Interviewer: The target is an acetyltransferase and amidohydrolase from a Rhodocyclaceae bacterium. Its site mixes a strand edge, small hydrophobic patches and charged side chains, so a binder must cover greasy surface while satisfying the polar groups beside it.

The target sequence is: MIRLRPLRAEDGLAIHGWPAYPPEFNELDYALREEGWIAEFQDQPGTRLYAVEQGDELAALAILAGTGTDEAEFRLALHPERLGRGLGGVVAARVLEVGFGAIGLGRIHLVVRKNNERAIRLYRRLGFVLQGECRQTVNHQATDFFVMDVLRPDWARTCGLTPR

The starting minibinder, 85 residues long, is: MNSKDEIELTVIQRYNKKEKTNTYDIYSKKGELLAEWKFLNKLPRAFASFKYKGWIINLILEPSEEPLLEAKVKVPKGETARVSN

A model of the two together, with the target as the first chain:
Amino acid sequence: MIRLRPLRAEDGLAIHGWPAYPPEFNELDYALREEGWIAEFQDQPGTRLYAVEQGDELAALAILAGTGTDEAEFRLALHPERLGRGLGGVVAARVLEVGFGAIGLGRIHLVVRKNNERAIRLYRRLGFVLQGECRQTVNHQATDFFVMDVLRPDWARTCGLTPR
Amino acid sequence: MNSKDEIELTVIQRYNKKEKTNTYDIYSKKGELLAEWKFLNKLPRAFASFKYKGWIINLILEPSEEPLLEAKVKVPKGETARVSN
Repeated sequence: MIRLRPLRAEDGLAIHGWPAYPPEFNELDYALREEGWIAEFQDQPGTRLYAVEQGDELAALAILAGTGTDEAEFRLALHPERLGRGLGGVVAARVLEVGFGAIGLGRIHLVVRKNNERAIRLYRRLGFVLQGECRQTVNHQATDFFVMDVLRPDWARTCGLTPR
Repeated sequence: MNSKDEIELTVIQRYNKKEKTNTYDIYSKKGELLAEWKFLNKLPRAFASFKYKGWIINLILEPSEEPLLEAKVKVPKGETARVSN
């Protein structure tokens, strides 16, 4: 049902045209647009941009941005009309399988807004652990984040404890 | 990406013994605070990423129990720079 594939140019055009996020997610909306994540990451060495399909439809943009020899930063932007349906957890789990399995990363990390309790709970269920904090300017606004990560051995134990 | 441009940053690293954390304040060459990161000191290394002047700046940060360290780092466009003394 969920399929990750390399992002193509036509996917970027489609994503730029997605509806705006609801007001409570407005700070993420820039990520979908022409000067957003695709433009920011497409020229970064060791970075993998994925189109996420649900059935025949483009449902999300996912990124594993290489940050070290065996480490990557994970970013996820769902289609605005697919929020709140559990899709984020399914996609994130699949990205971890690709990152730890097919790519062979030892560590995957992310930042998440401190006020995004739903995402924080989701990441904890996937095995991410709080490791730090940061304050960054996003779309001209200072924003506070938690920094979380998961290591391959810890992910493997969580996957083994969760029947497939 | 083939770029000859680079950005010079100053990183001020502090250790908080009570919290067992390192903080990293990242400044432009002109002294503007660009980003703040805080990590548990037990991590063997940490990663900081932020946008500045249209670039994604990627830094590898290493823990230390020294109360205060200063490092100047040059980051070529599109590359990850290791901050060390």

How do they meet?

Designer: All structures and binding outcomes here are computed predictions, not measurements. Binder Glu36, Lys38 and Leu40 pair backbone to backbone with target Arg135, Glu133 and Gln131. Between them, binder Trp37 and Phe39 lie against target Val147. Binder Phe47 covers target Thr67 and His109, while binder Arg45 and Lys51 form salt bridges.

Interviewer: Does p.Lys42Glu + p.Ile60Val leave binding intact?

Designer: Yes, predicted binding is essentially untouched. Binder Lys42 only grazes target Gln131, as binder Ile60 does target Thr67. Neither replacement holds a contact, so there seems little to lose. The starting design remains the baseline.

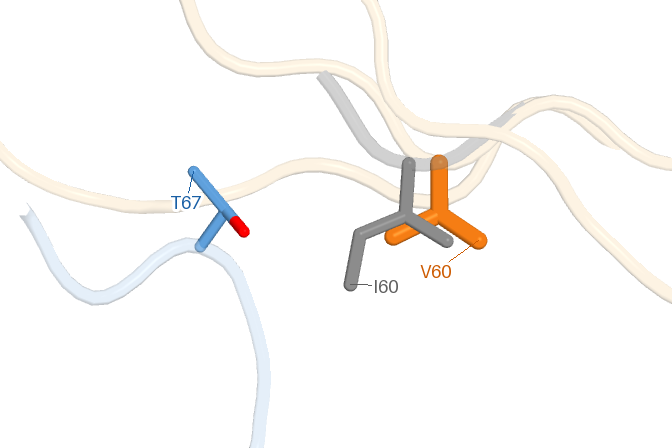
Edit p.Ile60Val near target Thr67, with the old side chain gray, the new one orange and target residues blue. The close-ups each come from a single predicted structure, whose polar contacts are dashed; some don't hold up in repeat predictions, and the text doesn't count them.

Interviewer: Is p.Lys38Asp + p.Arg45Asn expected to increase affinity?

Designer: No, a large decrease is expected, and the binder cannot be placed reliably. Losing binder Arg45 removes the partner of target Asp70 and Glu71, while binder Asp38 would bring an acid beside target Glu133. Either could hurt.

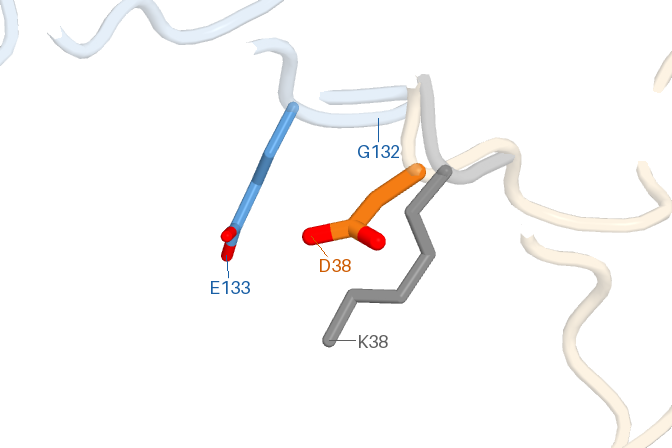
Edit p.Lys38Asp laid onto the earlier pose, with target Gly132 and Glu133.

Interviewer: Does p.Leu40Phe + p.Asn58Asp sacrifice binding strength?

Designer: Yes, much of the predicted strength goes. Binder Leu40 originally rests on target Gln131, and binder Asn58 skims target Gln44. The variant has no dependable placement, so its contacts cannot explain the loss.

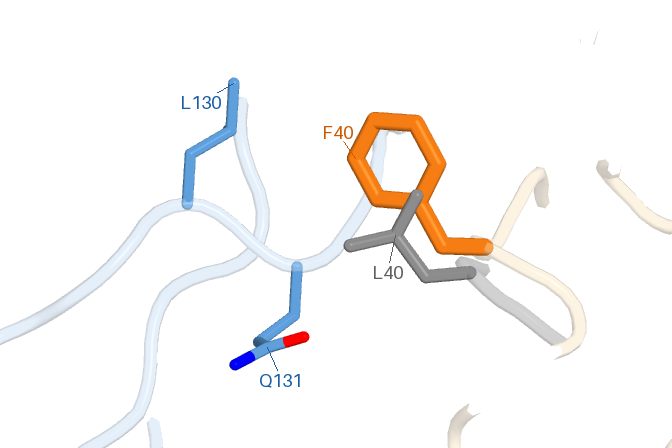
Edit p.Leu40Phe with target Leu130 and Gln131.

Interviewer: Does p.Lys38Tyr + p.Phe50Leu + p.Gly78Gln improve binding?

Designer: No, modelled binding is far worse, and the arrangement becomes uncertain. Binder Phe50 and Gly78 hardly reach the target, whereas binder Lys38 sits in the paired strand. Losing its charge near target Glu133 may matter, as might losing a flexible loop glycine.

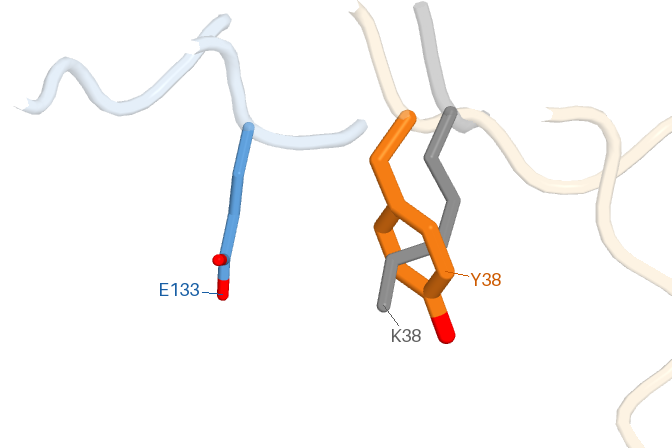
Edit p.Lys38Tyr beside target Glu133.

Interviewer: Will the target be bound less tightly after p.Leu40Phe + p.Ala71His?

Designer: No, more tightly in the prediction, making this the baseline. Binder Phe40 keeps leucine's backbone bond and packing with target Gln131, and binder Ser49 and Phe50 gain contacts with target Gln136. Binder position 71 has no lasting contact either way. Neither edit is isolated, but phenylalanine is evidently acceptable, casting suspicion on the earlier p.Asn58Asp.

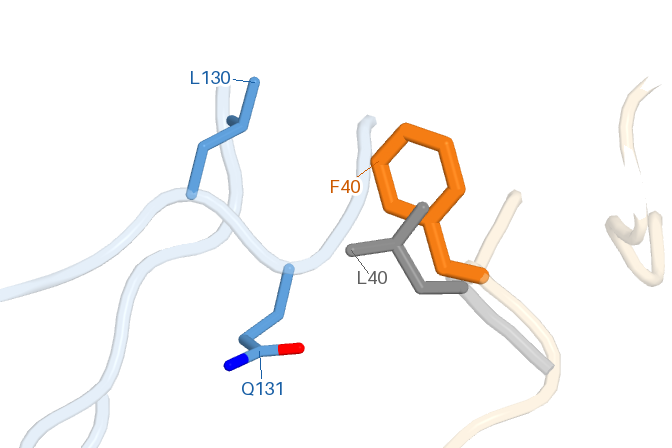
Edit p.Leu40Phe beside target Leu130 and Gln131.

Interviewer: Does p.Trp37Leu + p.Lys38Glu leave binding intact?

Designer: No, it severely impairs predicted binding, leaving no trustworthy pose. Binder Trp37 spans target Val111, Cys134 and Val147. Leucine may be too small for that hydrophobic patch, and the new glutamate may repel target Glu133.

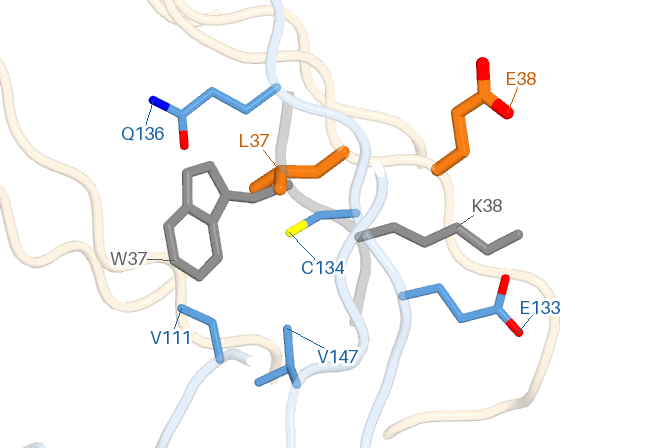
Edits p.Trp37Leu + p.Lys38Glu with target Val111, Glu133, Cys134 and Val147.

Interviewer: Is p.Trp37Ile + p.Lys38Asp expected to increase affinity?

Designer: No, a steep drop is expected, again without a reliable placement. Isoleucine generally suits strands, but this variant also removes a broad ring and puts an acid near target Glu133. The two possible costs remain entangled.

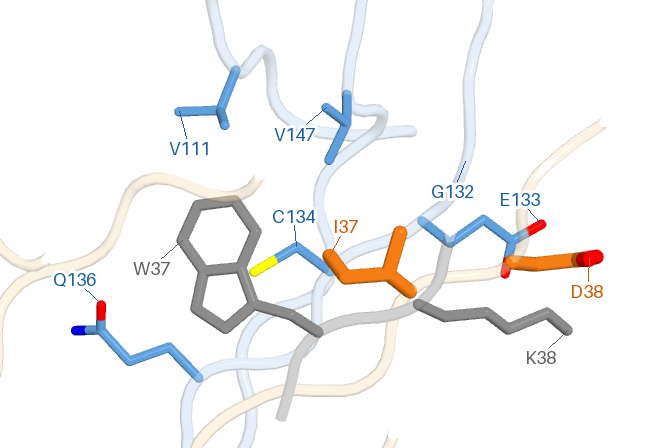
Edits p.Trp37Ile + p.Lys38Asp with target Val111, Glu133, Cys134 and Val147.

Interviewer: Does p.Lys38Tyr + p.Phe40Ser sacrifice binding strength?

Designer: Yes, the computed loss is large. Binder Tyr38 keeps the backbone bond to target Glu133, but binder Ser40 lets go of target Gln131. The pose shifts, pairing binder Leu34 with target Thr137. Serine may be too small to anchor the loop.

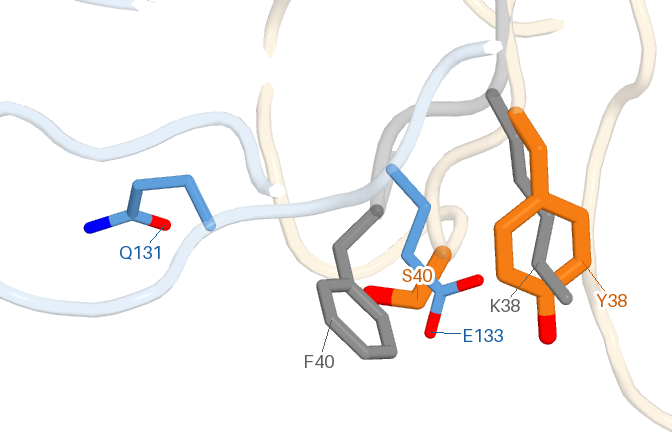
Edits p.Lys38Tyr + p.Phe40Ser with target Gln131 and Glu133.

Interviewer: Does p.Lys38Arg + p.Phe39Ser + p.Phe47Arg improve binding?

Designer: No, it makes predicted binding worse, although the arginines form salt bridges with target Glu133 and Glu71. Binder Ser39 loses the packing on target Val147, and binder Arg47 approaches the like charge of target Arg107. These costs plausibly outweigh the new bridges.

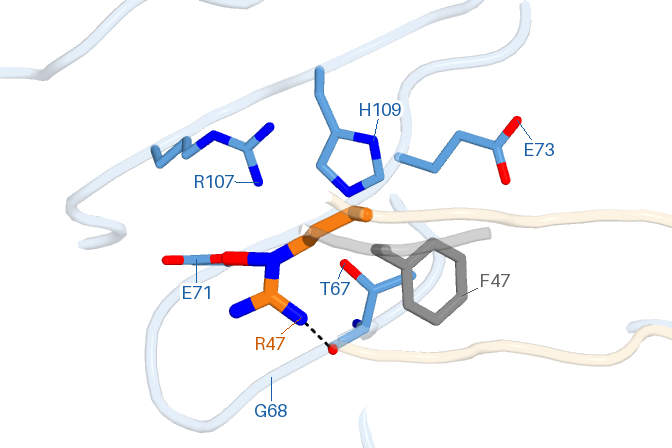
Edit p.Phe47Arg among target Thr67, Glu71, Arg107 and His109.

Interviewer: Will the target be bound less tightly after p.Glu36Ser + p.Phe50Leu + p.Ile56Val?

Designer: No, about equally tightly as modelled, so the baseline stays. Binder Ser36 retains the backbone bond to target Arg135, which needs no particular side chain. Binder Val56, still hydrophobic, rests on target Glu40 and Phe41 as isoleucine does. Binder Leu50 largely withdraws from target Gln136.

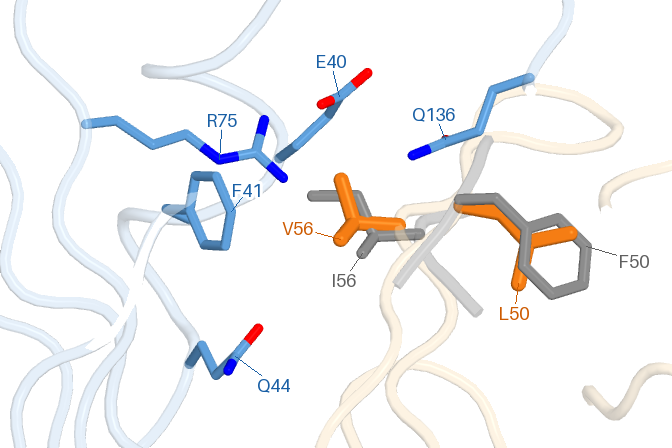
Edits p.Ile56Val + p.Phe50Leu with target Glu40, Phe41 and Gln136.

Interviewer: Does p.Phe39Leu + p.Phe40Ile + p.Arg45Phe leave binding intact?

Designer: No, it impairs predicted binding. Binder Ile40 preserves the backbone bond to target Gln131, and binder position 45 stays marginal. Binder Leu39, like serine before it, loses target Val147, suggesting that the ring's reach matters.

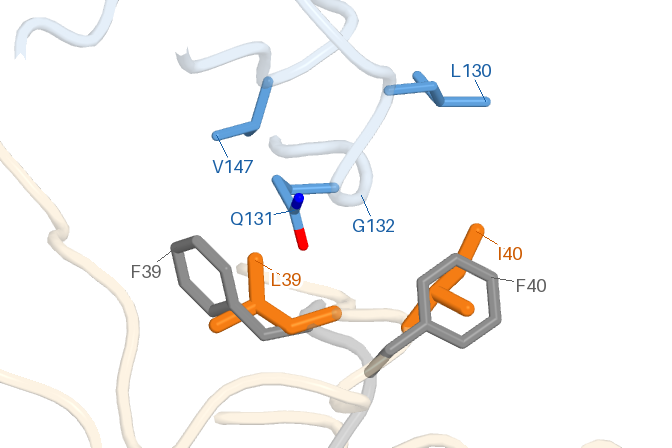
Edits p.Phe40Ile + p.Phe39Leu with target Leu130, Gln131, Gly132 and Val147.

Interviewer: Is p.Arg45Phe + p.Lys51Glu + p.Ile56Val expected to increase affinity?

Designer: No, a decrease is expected. Reversing the charge of binder Lys51 trades its salt bridge with target Glu40 for packing on target Tyr30, a likely cost. However, binder Val56 also loses target Phe41, and binder Phe45 makes no stable contact.

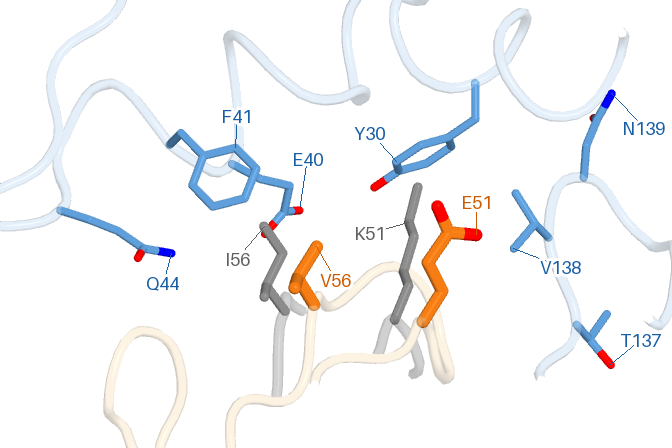
Edits p.Lys51Glu + p.Ile56Val with target Tyr30, Glu40 and Phe41.

Interviewer: Does p.Glu36Ser + p.Phe40Leu sacrifice binding strength?

Designer: Yes, predicted strength falls. Both backbone bonds survive, but binder Leu40 lacks the ring's packing against target Gln131. Since p.Glu36Ser also appears in a neutral variant, the lost ring is the likelier cause.

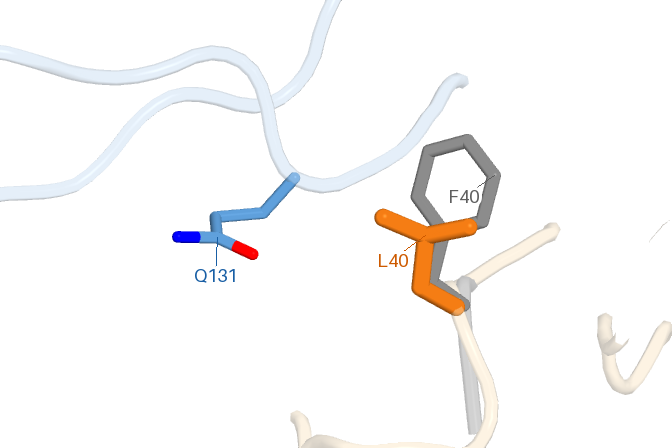
Edit p.Phe40Leu beside target Gln131.

Interviewer: Does p.Arg45Tyr + p.Lys53Glu + p.Leu69Gln improve binding?

Designer: Yes, predicted binding improves greatly, and all three edits enter the baseline. Where binder Arg45 only brushes target Glu71, tyrosine hydrogen-bonds to it and, through its backbone, to target Arg107. Binder Lys42 also engages target Leu130 and Gln131. Binder positions 53 and 69 remain out of steady contact, so tyrosine offers the clearest explanation, though it is not tested alone.

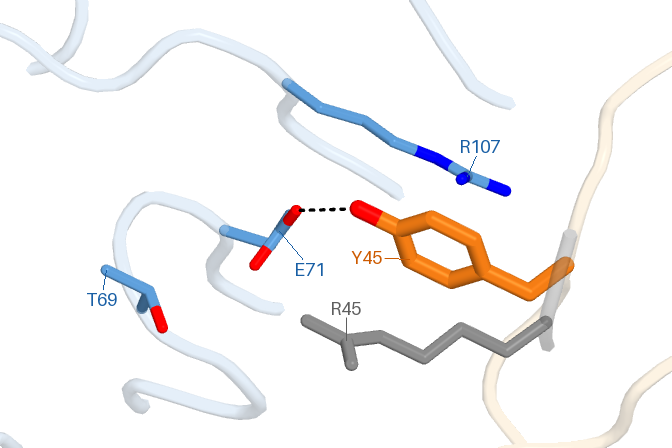
Edit p.Arg45Tyr with target Thr69, Glu71 and Arg107.

Interviewer: Will the target be bound less tightly after p.Glu36Phe + p.Phe39Leu + p.Ala46Leu?

Designer: Yes, far less tightly in the prediction. Binder Phe36 keeps glutamate's contacts with target Arg135. Binder Leu39 again loses target Val147, which binder Leu46 now touches instead. Covering that valine from elsewhere apparently does not compensate.

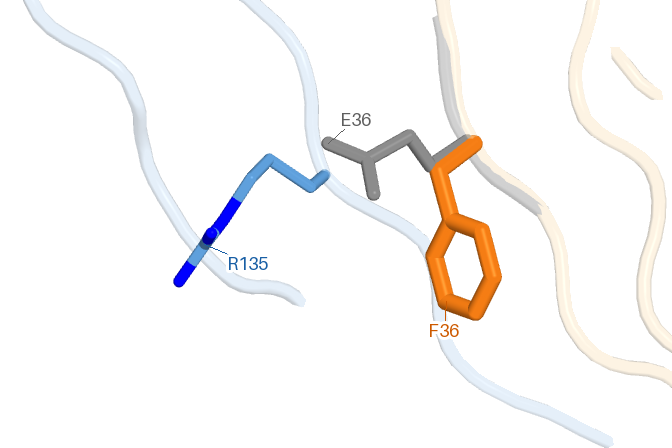
Edit p.Glu36Phe beside target Arg135.

Interviewer: Does p.Ala35Ser + p.Ile56Thr leave binding intact?

Designer: No, computed binding suffers badly. Binder Ser35 stays peripheral. Binder Thr56 gains a hydrogen bond to target Glu40 but gives up isoleucine's packing on target Phe41 and Gln44, suggesting this helix prefers a hydrophobic partner. Binder Lys42 and Leu43 also lose target Gln131.

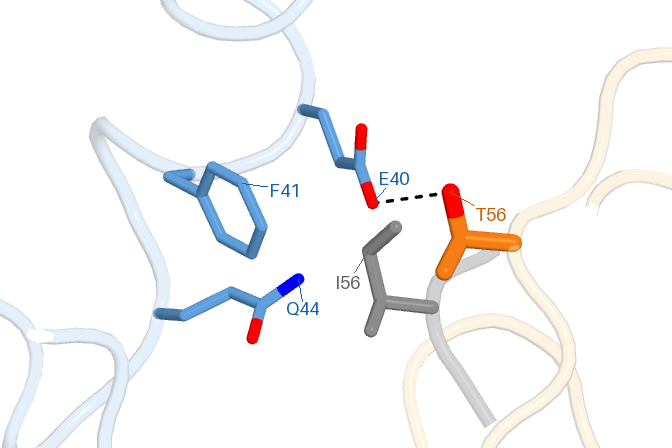
Edit p.Ile56Thr with target Glu40, Phe41 and Gln44.

Interviewer: Is p.Thr23Ser + p.Lys42Leu + p.Trp55Arg expected to increase affinity?

Designer: No, a decrease is expected. Binder Leu42 loses lysine's hydrogen bond to the target Leu130 backbone and its packing on target Gln131. That lysine seems dispensable in the starting design, but here it has contacts to lose. Binder positions 23 and 55 have little or no contact, though they could act indirectly.

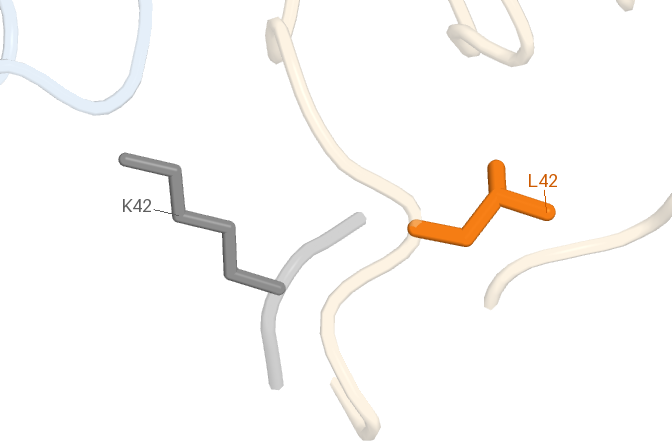
Edit p.Lys42Leu with the old binder laid onto the new pose and no target residue close enough to draw.

Interviewer: Does p.Trp37Tyr + p.Lys51Tyr sacrifice binding strength?

Designer: No, predicted strength improves, and this becomes the baseline. Binder Tyr37 gives up target Val111 and Val147 but stays on target Cys134 and hydrogen-bonds to target Gln136. Binder Tyr51 lies against target Glu40 without the salt bridge, and binder Ser49 gains a hydrogen bond to target Glu73. The new polar contacts may repay the losses, though neither edit can take sole credit.

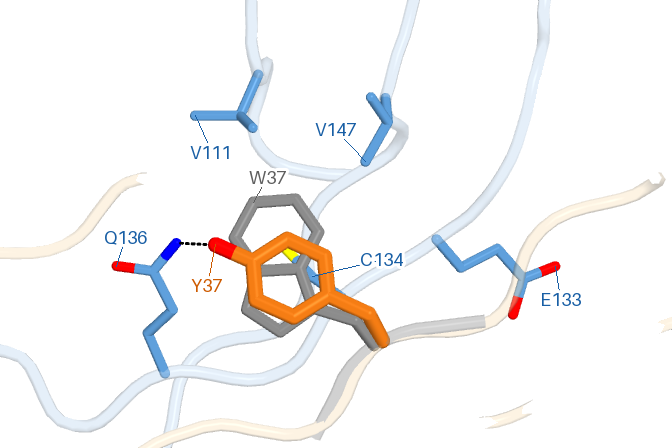
Edit p.Trp37Tyr with target Val111, Cys134, Gln136 and Val147.

Interviewer: Which design is best overall?

Designer: That variant, which is predicted to bind far better than the start, with a confidently modelled interface. It carries p.Trp37Tyr + p.Leu40Phe + p.Arg45Tyr + p.Lys51Tyr + p.Lys53Glu + p.Leu69Gln + p.Ala71His.

Its sequence is: MNSKDEIELTVIQRYNKKEKTNTYDIYSKKGELLAEYKFFNKLPYAFASFYYEGWIINLILEPSEEPLQEHKVKVPKGETARVSN

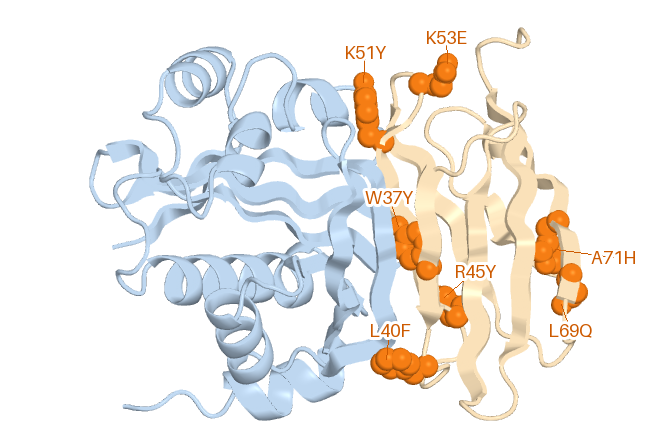
The final complex, with the target pale blue, the binder pale orange and side chains that differ from the start as orange spheres.

Interviewer: What does this target want from a binder?

Designer: The predictions favor backbone pairing from binder positions 36, 38 and 40 to target Arg135, Glu133 and Gln131, supported by aromatic rings. On the binder, that means tyrosine or tryptophan at 37 and phenylalanine at 39 and 40, with lysine retained at 38 and 42. Beyond that strand, they favor binder Tyr45 bonding to target Glu71, binder Phe47 over target Thr67 and His109, tyrosine or lysine at binder 51 beside target Glu40, and a branched hydrophobic residue at binder 56 against target Phe41.

They disfavor acids at binder positions 38 and 51, smaller side chains at 39 and 40, arginine at 47 and a polar residue at 56. Because the edits come in groups, each preference is an inference, but added salt bridges or hydrogen bonds do not reliably make up for lost packing.